Engineer: The target is a bacterial HIT family protein: MPSIFTRIIRGEIPSHRVAESEAFLAFLDIRPIRPGHTLVVPKMEVDQFFRLDDGILADIMRFAKPIALAIQEVTGAERVGAAVAGFDVPHAHLHLIPADSMRDLDFSRQAAASPEELAAMAAEIREVLGR

The starting minibinder is: DEMSDEEAERMIESFEELMDDAIERDDEETFFFFIDYLLYFGEAYFSEEVLAEALRIISRFLRRFRRRRR

Predicted complex (target, then binder):
Amino acid sequence: MPSIFTRIIRGEIPSHRVAESEAFLAFLDIRPIRPGHTLVVPKMEVDQFFRLDDGILADIMRFAKPIALAIQEVTGAERVGAAVAGFDVPHAHLHLIPADSMRDLDFSRQAAASPEELAAMAAEIREVLGR
Amino acid sequence: DEMSDEEAERMIESFEELMDDAIERDDEETFFFFIDYLLYFGEAYFSEEVLAEALRIISRFLRRFRRRRR
């Protein structure tokens, strides 16, 4: 059965989308460590990130790069951290997290954010990407 | 930001499938993630009536999850 991310890709479940290509979708995490925390997801449904086809694995970082730079610009963060884990959804995904310290990469600090805040954040990131 | 009751009901059905699968696999982390996701958008987009339905469904799944783990 399709994962929640495949259903999001298909538009069956809503998300705060920031970027899309033929092979990938990026949208905000609704339980961010900090606002701007973004998930980059291959459209091919594979459970574990490092079991992705080599071509997809190589291409995901090229897709993620402009998104990470847009996140940094919008949030003013000193860096954008990247992480792969995948304990919550059996569909490979890359986390991009605006970070000023290692505390911003601590997943125990995830918290719910308001839909209005995240919709506005997604719109700002899309604006930067569309320049 | 406007979701018809019909669209909302289809979303609920989708999450029932996802939660059922997570319970069958005994995947606690994934199960609670699905509840959080459904409520996040449900509270934003569902009518009061459909949201109440979603909450009743979540309650039934929570009871199933607790029974299965005991």
């Amino acid at each position: 059965m399709p994962s929640i991310f495949t259903r999001i890709i298909r538009g069956e479940i809503p998300s705060h989308r920031v970027a899309e290509s033929e092979a990938f979708l990026a949208f905000l995490d609704i339980r961010p460590i900090r606002p701007g925390h973004t998930l980059v997801v291959p459209k091919m449904e594979v459970d574990q990130f490092f079991r992705l086809d080599d071509g997809i694995l190589a291409d995901i970082m090229r897709f993620a790069k402009p998104i990470a730079l847009a996140i940094q610009e919008v949030t003013g963060a000193e860096r954008v951290g990247a992480a792969v884990a995948g304990f919550d959804v059996p569909h490979a995904h890359l986390h991009l997290i605006p970070a000023d310290s290692m505390r911003d990469l601590d997943f125990s600090r995830q918290a719910a954010a308001s839909p209005e805040e995240l919709a506005a954040m997604a719109a700002e990131i899309r604006e930067v990407l569309g320049r | 930001d406007e979701m018809s009751d019909e669209e909302a009901e289809r979303m609920i059905e989708s999450f029932e499938e996802l939660m059922d699968d997570a319970i069958e696999r005994d995947d606690e982390e994934t199960f609670f993630f699905f509840i959080d996701y459904l409520l996040y958008f449900g509270e934003a987009y569902f009518s009061e009536e459909v949201l109440a339905e979603a909450l009743r469904i979540i309650s039934r799944f929570l009871r199933r999850f607790r029974r299965r783990r005991r």

Analyst: All structures and binding changes here are computed predictions, not laboratory measurements.

Engineer: Does the binder with F15→Y + E17→L + Y40→F hold the target more tightly?

Analyst: Seemingly not; its predicted grip loosens greatly. In the starting binder, helix 1 sets F15 against target I4 and I13, and E17 forms a salt bridge with target R7. On helix 2, Y40 hydrogen-bonds to target H16. Leucine lacks the charge and phenylalanine the hydroxyl for those bonds, but the candidate cannot be placed reliably, so its contacts are unknown.

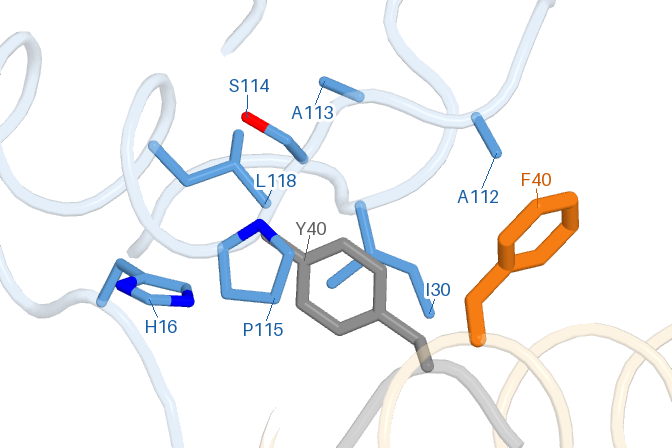
Y40→F near target H16, I30, P115 and L118, with the old side chain gray, the new one orange and target residues blue. In every panel, a dashed line is a polar contact in that particular model; the description keeps to bonds found in a majority of the models.

Engineer: Does E17→F + F34→I + Y40→M improve binding?

Analyst: No, predicted binding is far worse. Binder F17 trades the salt bridge for contact with target M1, and I34, on helix 2, loses touch with target I4. M40 still meets target I30, P115 and L118 but gives up H16 and S114. Losing the polar bonds may matter, though no substitution is isolated.

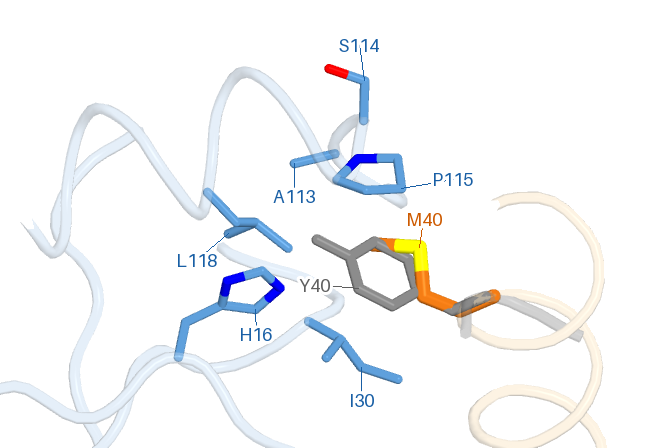
Y40→M near target H16, I30, P115 and L118.

Engineer: Does L18→M do anything to binding at all?

Analyst: Yes, it is predicted to weaken it sharply. On helix 1, methionine touches target M1, I4 and R7 just as leucine does. Elsewhere, binder Y37 loses its hydrogen bond to the target P14 backbone, and Y40 lies less closely against target H16 and S114. Branched leucine may seat the binder better, but the contacts hardly explain so large a drop.

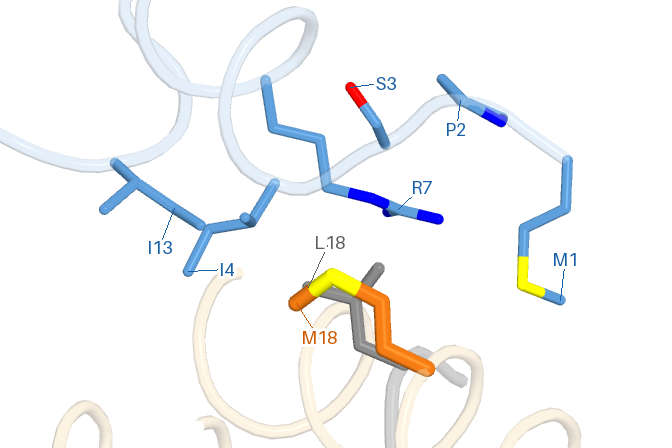
L18→M near target M1, I4 and R7.

Engineer: Would F34→I bind any differently from the incumbent, still the starting design?

Analyst: Yes, more strongly in the prediction, and it becomes the incumbent. Isoleucine gives up phenylalanine's steady contact with target I4, while binder L18, T30 and F33 gain target S3, P90 and F5, respectively. Binder M3, F15 and Y37 lose target P14, I4 and I13. A smaller side chain may let its neighbours settle differently.

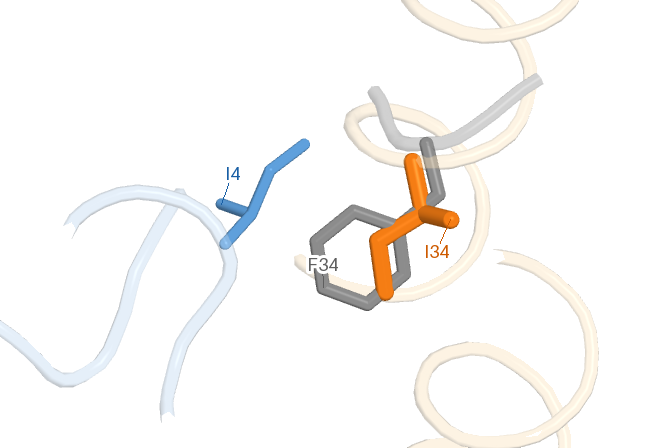
F34→I near target I4.

Engineer: Is E29→R + F41→W affinity-enhancing, affinity-reducing or neutral?

Analyst: Affinity-enhancing, as modelled, and both helix 2 substitutions carry forward. Position 29 touches target F87 either way. Where F41 meets only target P14 in the incumbent, tryptophan spans P14, S15 and H16 and hydrogen-bonds to the P14 backbone. Its larger ring and NH donor plausibly suit this loop, though the gain belongs to the pair.

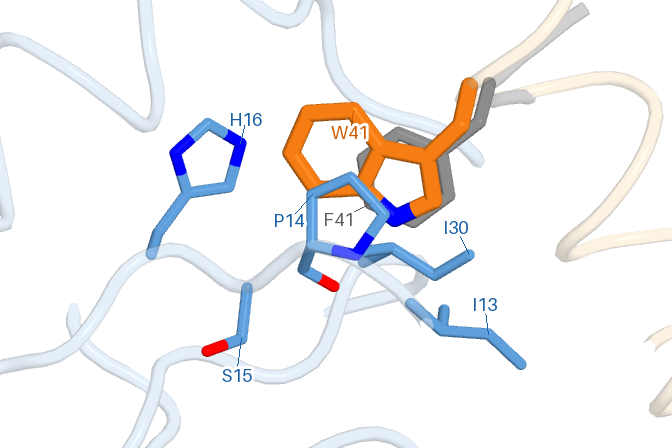
F41→W near target P14, S15 and H16.

Engineer: Does E17→R + Y45→R give a tighter hold?

Analyst: Seemingly not; the predicted grip stays similar, and the incumbent stays. Binder R17 touches target M1 instead of pairing with R7. On helix 2, R45 only grazes target P14, where tyrosine rests. The salt bridge therefore looks dispensable.

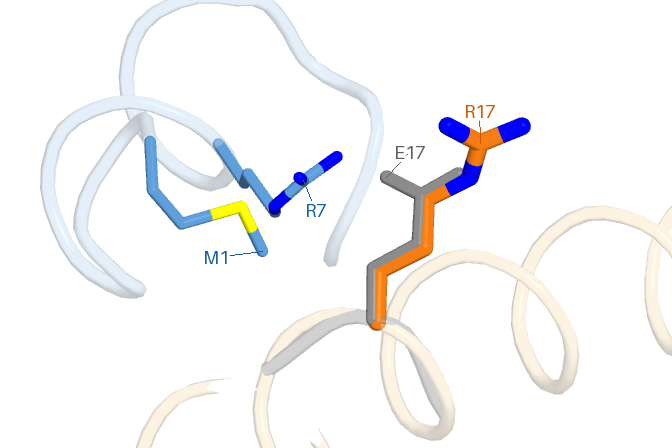
E17→R near target M1 and R7.

Engineer: Does E17→H + D21→I + A44→G improve binding?

Analyst: No, computed binding is worse. Binder H17 replaces the salt bridge to target R7 with a hydrogen bond and packing, and I21, like aspartate, touches target M1. G44 loses alanine's contact with target P115, and neighbouring Y45 loses target P14. Glycine may loosen this end of helix 2, but its share is uncertain.

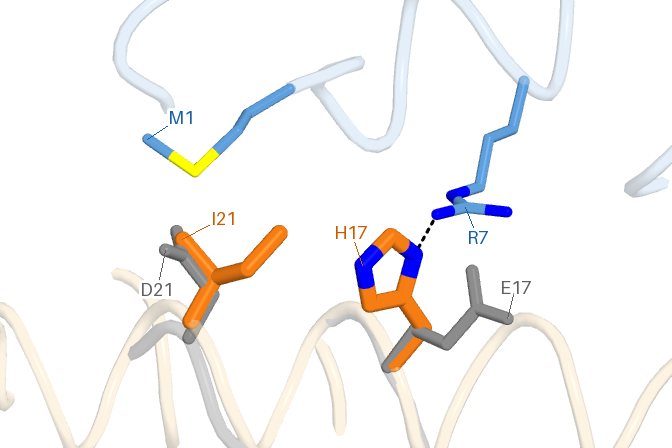
E17→H + D21→I near target M1 and R7.

Engineer: Does R29→M + Y40→L affect binding at all?

Analyst: Yes, it greatly weakens predicted binding. Binder M29 keeps target F87 and adds D88. L40 retains target I30 and P115 but loses L118 and H16, hydrogen bond included. As with the earlier replacements at 40, this suggests that the site favors a ring tipped with a hydroxyl.

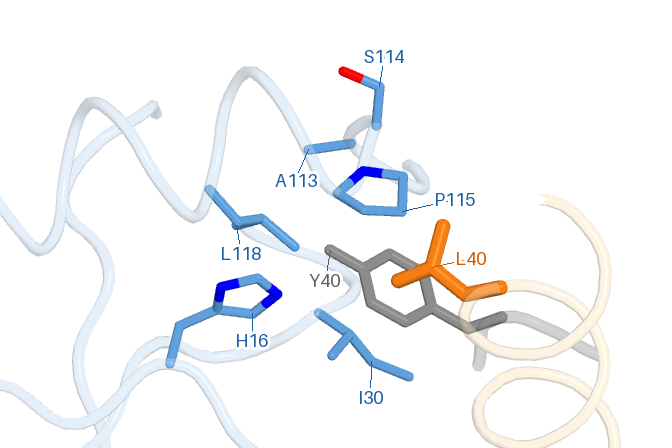
Y40→L near target H16, I30, P115 and L118.

Engineer: Would R29→D bind differently from the incumbent?

Analyst: No, essentially no differently in the prediction, and it is not kept. Arginine lies against target F87, whereas aspartate only brushes F87 and D88. Tolerating a charge reversal suggests that this position contributes little.

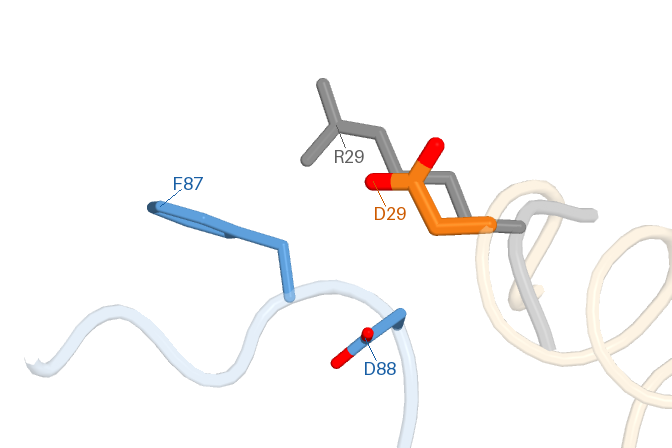
R29→D near target F87 and D88.

Engineer: How would you classify R29→D + T30→S + L38→M?

Analyst: Neutral for predicted affinity, so the incumbent stands. Binder D29 touches target F87 but sits near the like charge of D88. S30 preserves threonine's hydrogen bond to the target D88 backbone, consistent with both having a hydroxyl. Position 38, also on helix 2, makes no lasting target contact either way.

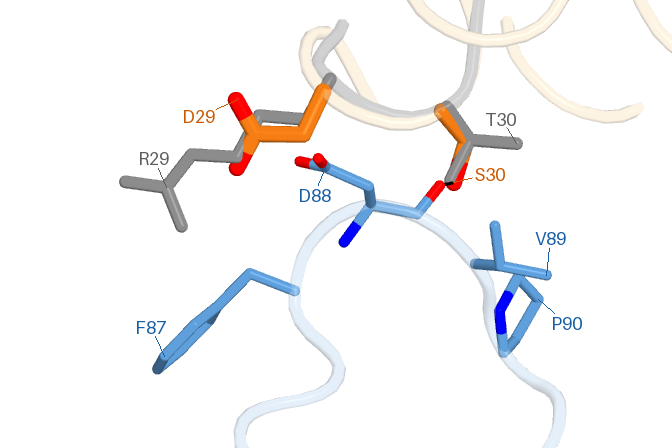
T30→S + R29→D near target F87, D88, V89 and P90.

Engineer: Does the I34→M + Y37→I candidate hold on more tightly?

Analyst: Seemingly not; its modelled grip loosens. Binder M34 presses on target I4, which isoleucine only skims. I37 keeps target I4 and I30 but loses I8, and binder F33 loses target I4 and F5. The pair may disturb how helix 2 fits this hydrophobic patch.

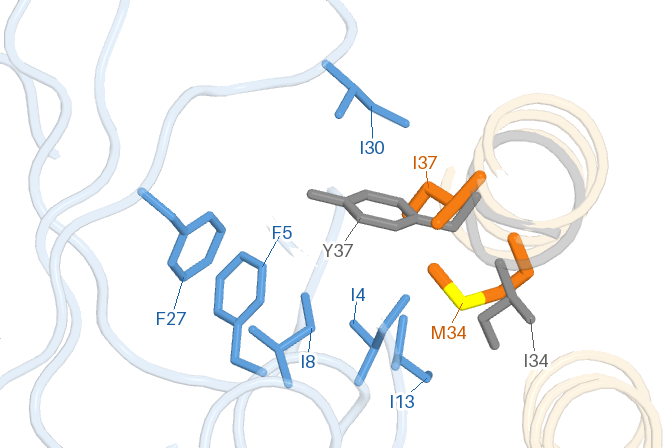
Y37→I + I34→M near target I4, F5, I8 and I30.

Engineer: Does L18→E improve binding?

Analyst: No, it makes predicted binding worse. Glutamate keeps target S3 and R7 and even forms a salt bridge with R7, but loses I4. An added charge pair apparently cannot replace leucine's nonpolar fit.

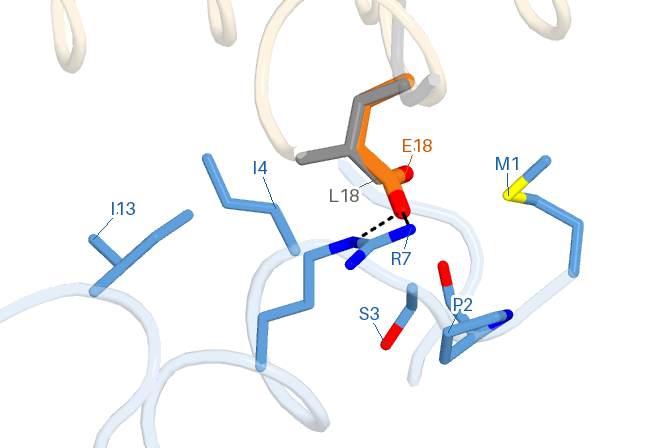
L18→E near target S3, I4 and R7.

Engineer: Does A54→V do anything to binding?

Analyst: Not really; it is predicted to be neutral and is left behind. Position 54 is on binder helix 3, where neither side chain steadily touches the target.

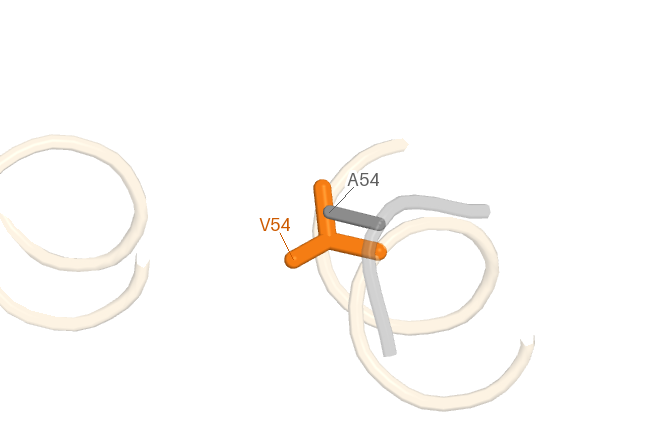
A54→V, with no target residue close enough to draw.

Engineer: Would L18→F + Y37→D + A44→P change how strongly it binds?

Analyst: Yes, it is expected to bind far more weakly. In the incumbent, L18 meets target S3, I4 and R7, Y37 meets target I4, I8 and I30, and A44 meets target P115. The candidate has no dependable placement to compare. Extra bulk, a charge against hydrophobic residues and a proline within a helix could each contribute.

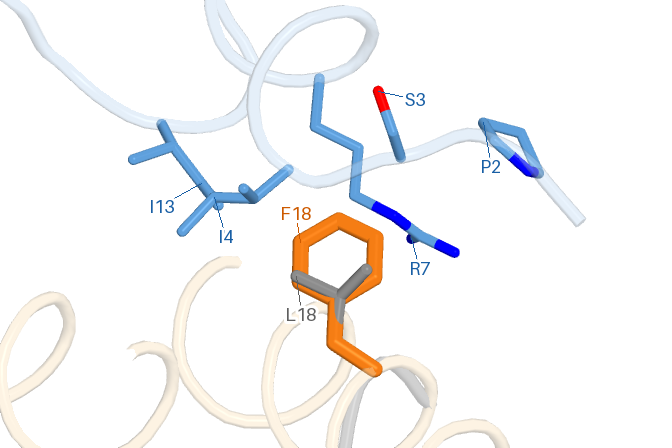
L18→F, laid onto the earlier design's pose, near target S3, I4 and R7.

Engineer: Classify R29→M + Y37→V + W41→T: enhancing, reducing or neutral?

Analyst: Neutral in computed affinity, leaving the incumbent in place. Binder V37 keeps target I4 and I30 but loses I8. T41 retains only packing against target P14, without the hydrogen bond. Meanwhile, M29 adds target D88 to F87, and binder T30 regains target P90. These gains may compensate, but neither large ring appears indispensable.

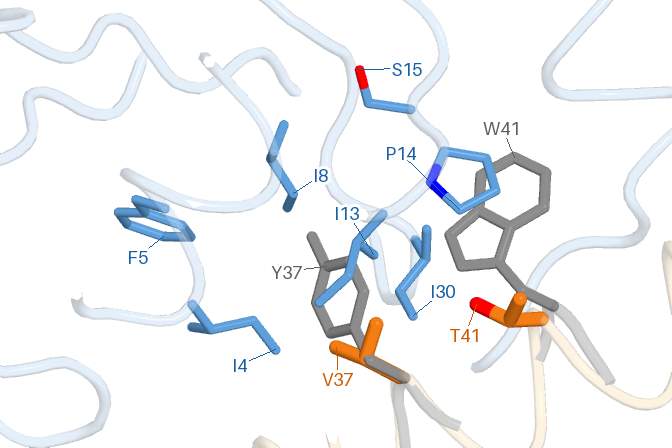
Y37→V + W41→T near target I4, I8, P14, S15 and I30.

Engineer: Does S14→I + D27→R + R29→D tighten the hold?

Analyst: Seemingly yes; predicted binding improves, and this becomes the incumbent. On helix 1, I14 exchanges serine's hydrogen bond to target R7 for packing against R7, E12 and I13. In the binder loop, R27 reaches target P90, where aspartate has no steady contact. D29 only grazes target F87 and D88, while binder T30 gains a backbone-to-backbone hydrogen bond with D88. Since R29→D alone is neutral, the new packing at 14, 27 or both is the likelier cause.

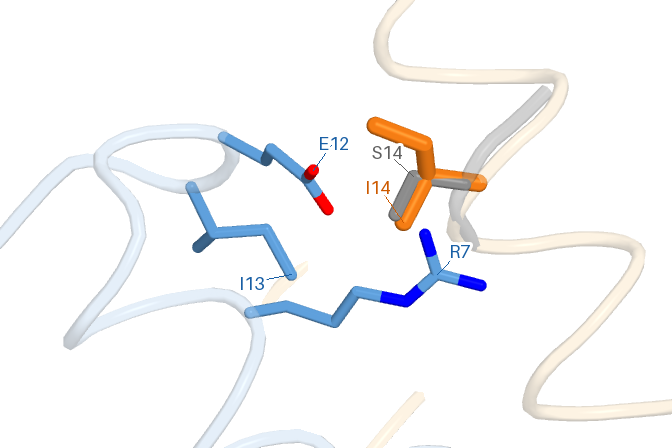
S14→I near target R7, E12 and I13.

Engineer: Which design is best overall?

Analyst: The one carrying S14→I + D27→R + E29→D + F34→I + F41→W. It is predicted to bind far better than the start, with a confidently modelled interface: DEMSDEEAERMIEIFEELMDDAIERDREDTFFFIIDYLLYWGEAYFSEEVLAEALRIISRFLRRFRRRRR

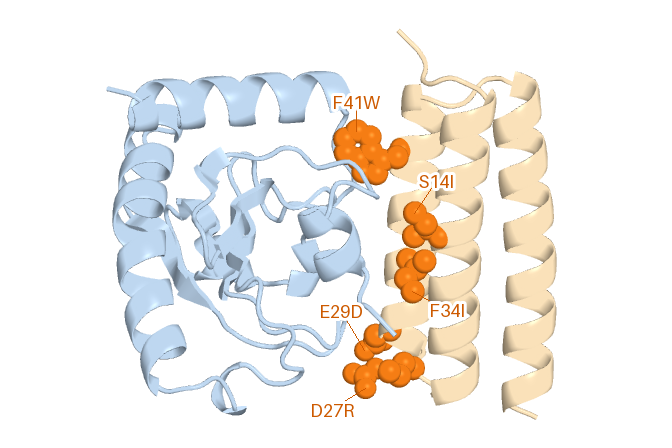
The final complex, with the target pale blue, the binder pale orange and side chains that differ from the start as orange spheres.

Engineer: What does this target want from a binder?

Analyst: The predictions favor a mostly hydrophobic face across two helices, edged with polar bonds. On helix 1, they favor leucine at 18 against target I4 and R7, over methionine or glutamate. On helix 2, they favor tyrosine at 40, bonded to target H16 and nestled against I30, P115 and L118. Every candidate replacing it fares far worse, though always alongside other substitutions.

Binder F33 and Y37 cover the patch around target I4, with isoleucine preferred to phenylalanine at 34. Binder T30 bonds to the target D88 backbone, and D36 pairs with target R31, although 33 and 36 are never varied. Binder I14, R27 and W41 broaden the contact, each supported only as part of a combination. Positions 17 and 29 appear tolerant of either charge.

The predictions argue against trading nonpolar fit for a salt bridge at 18 and, less certainly, against aspartate at 37 and glycine or proline at 44.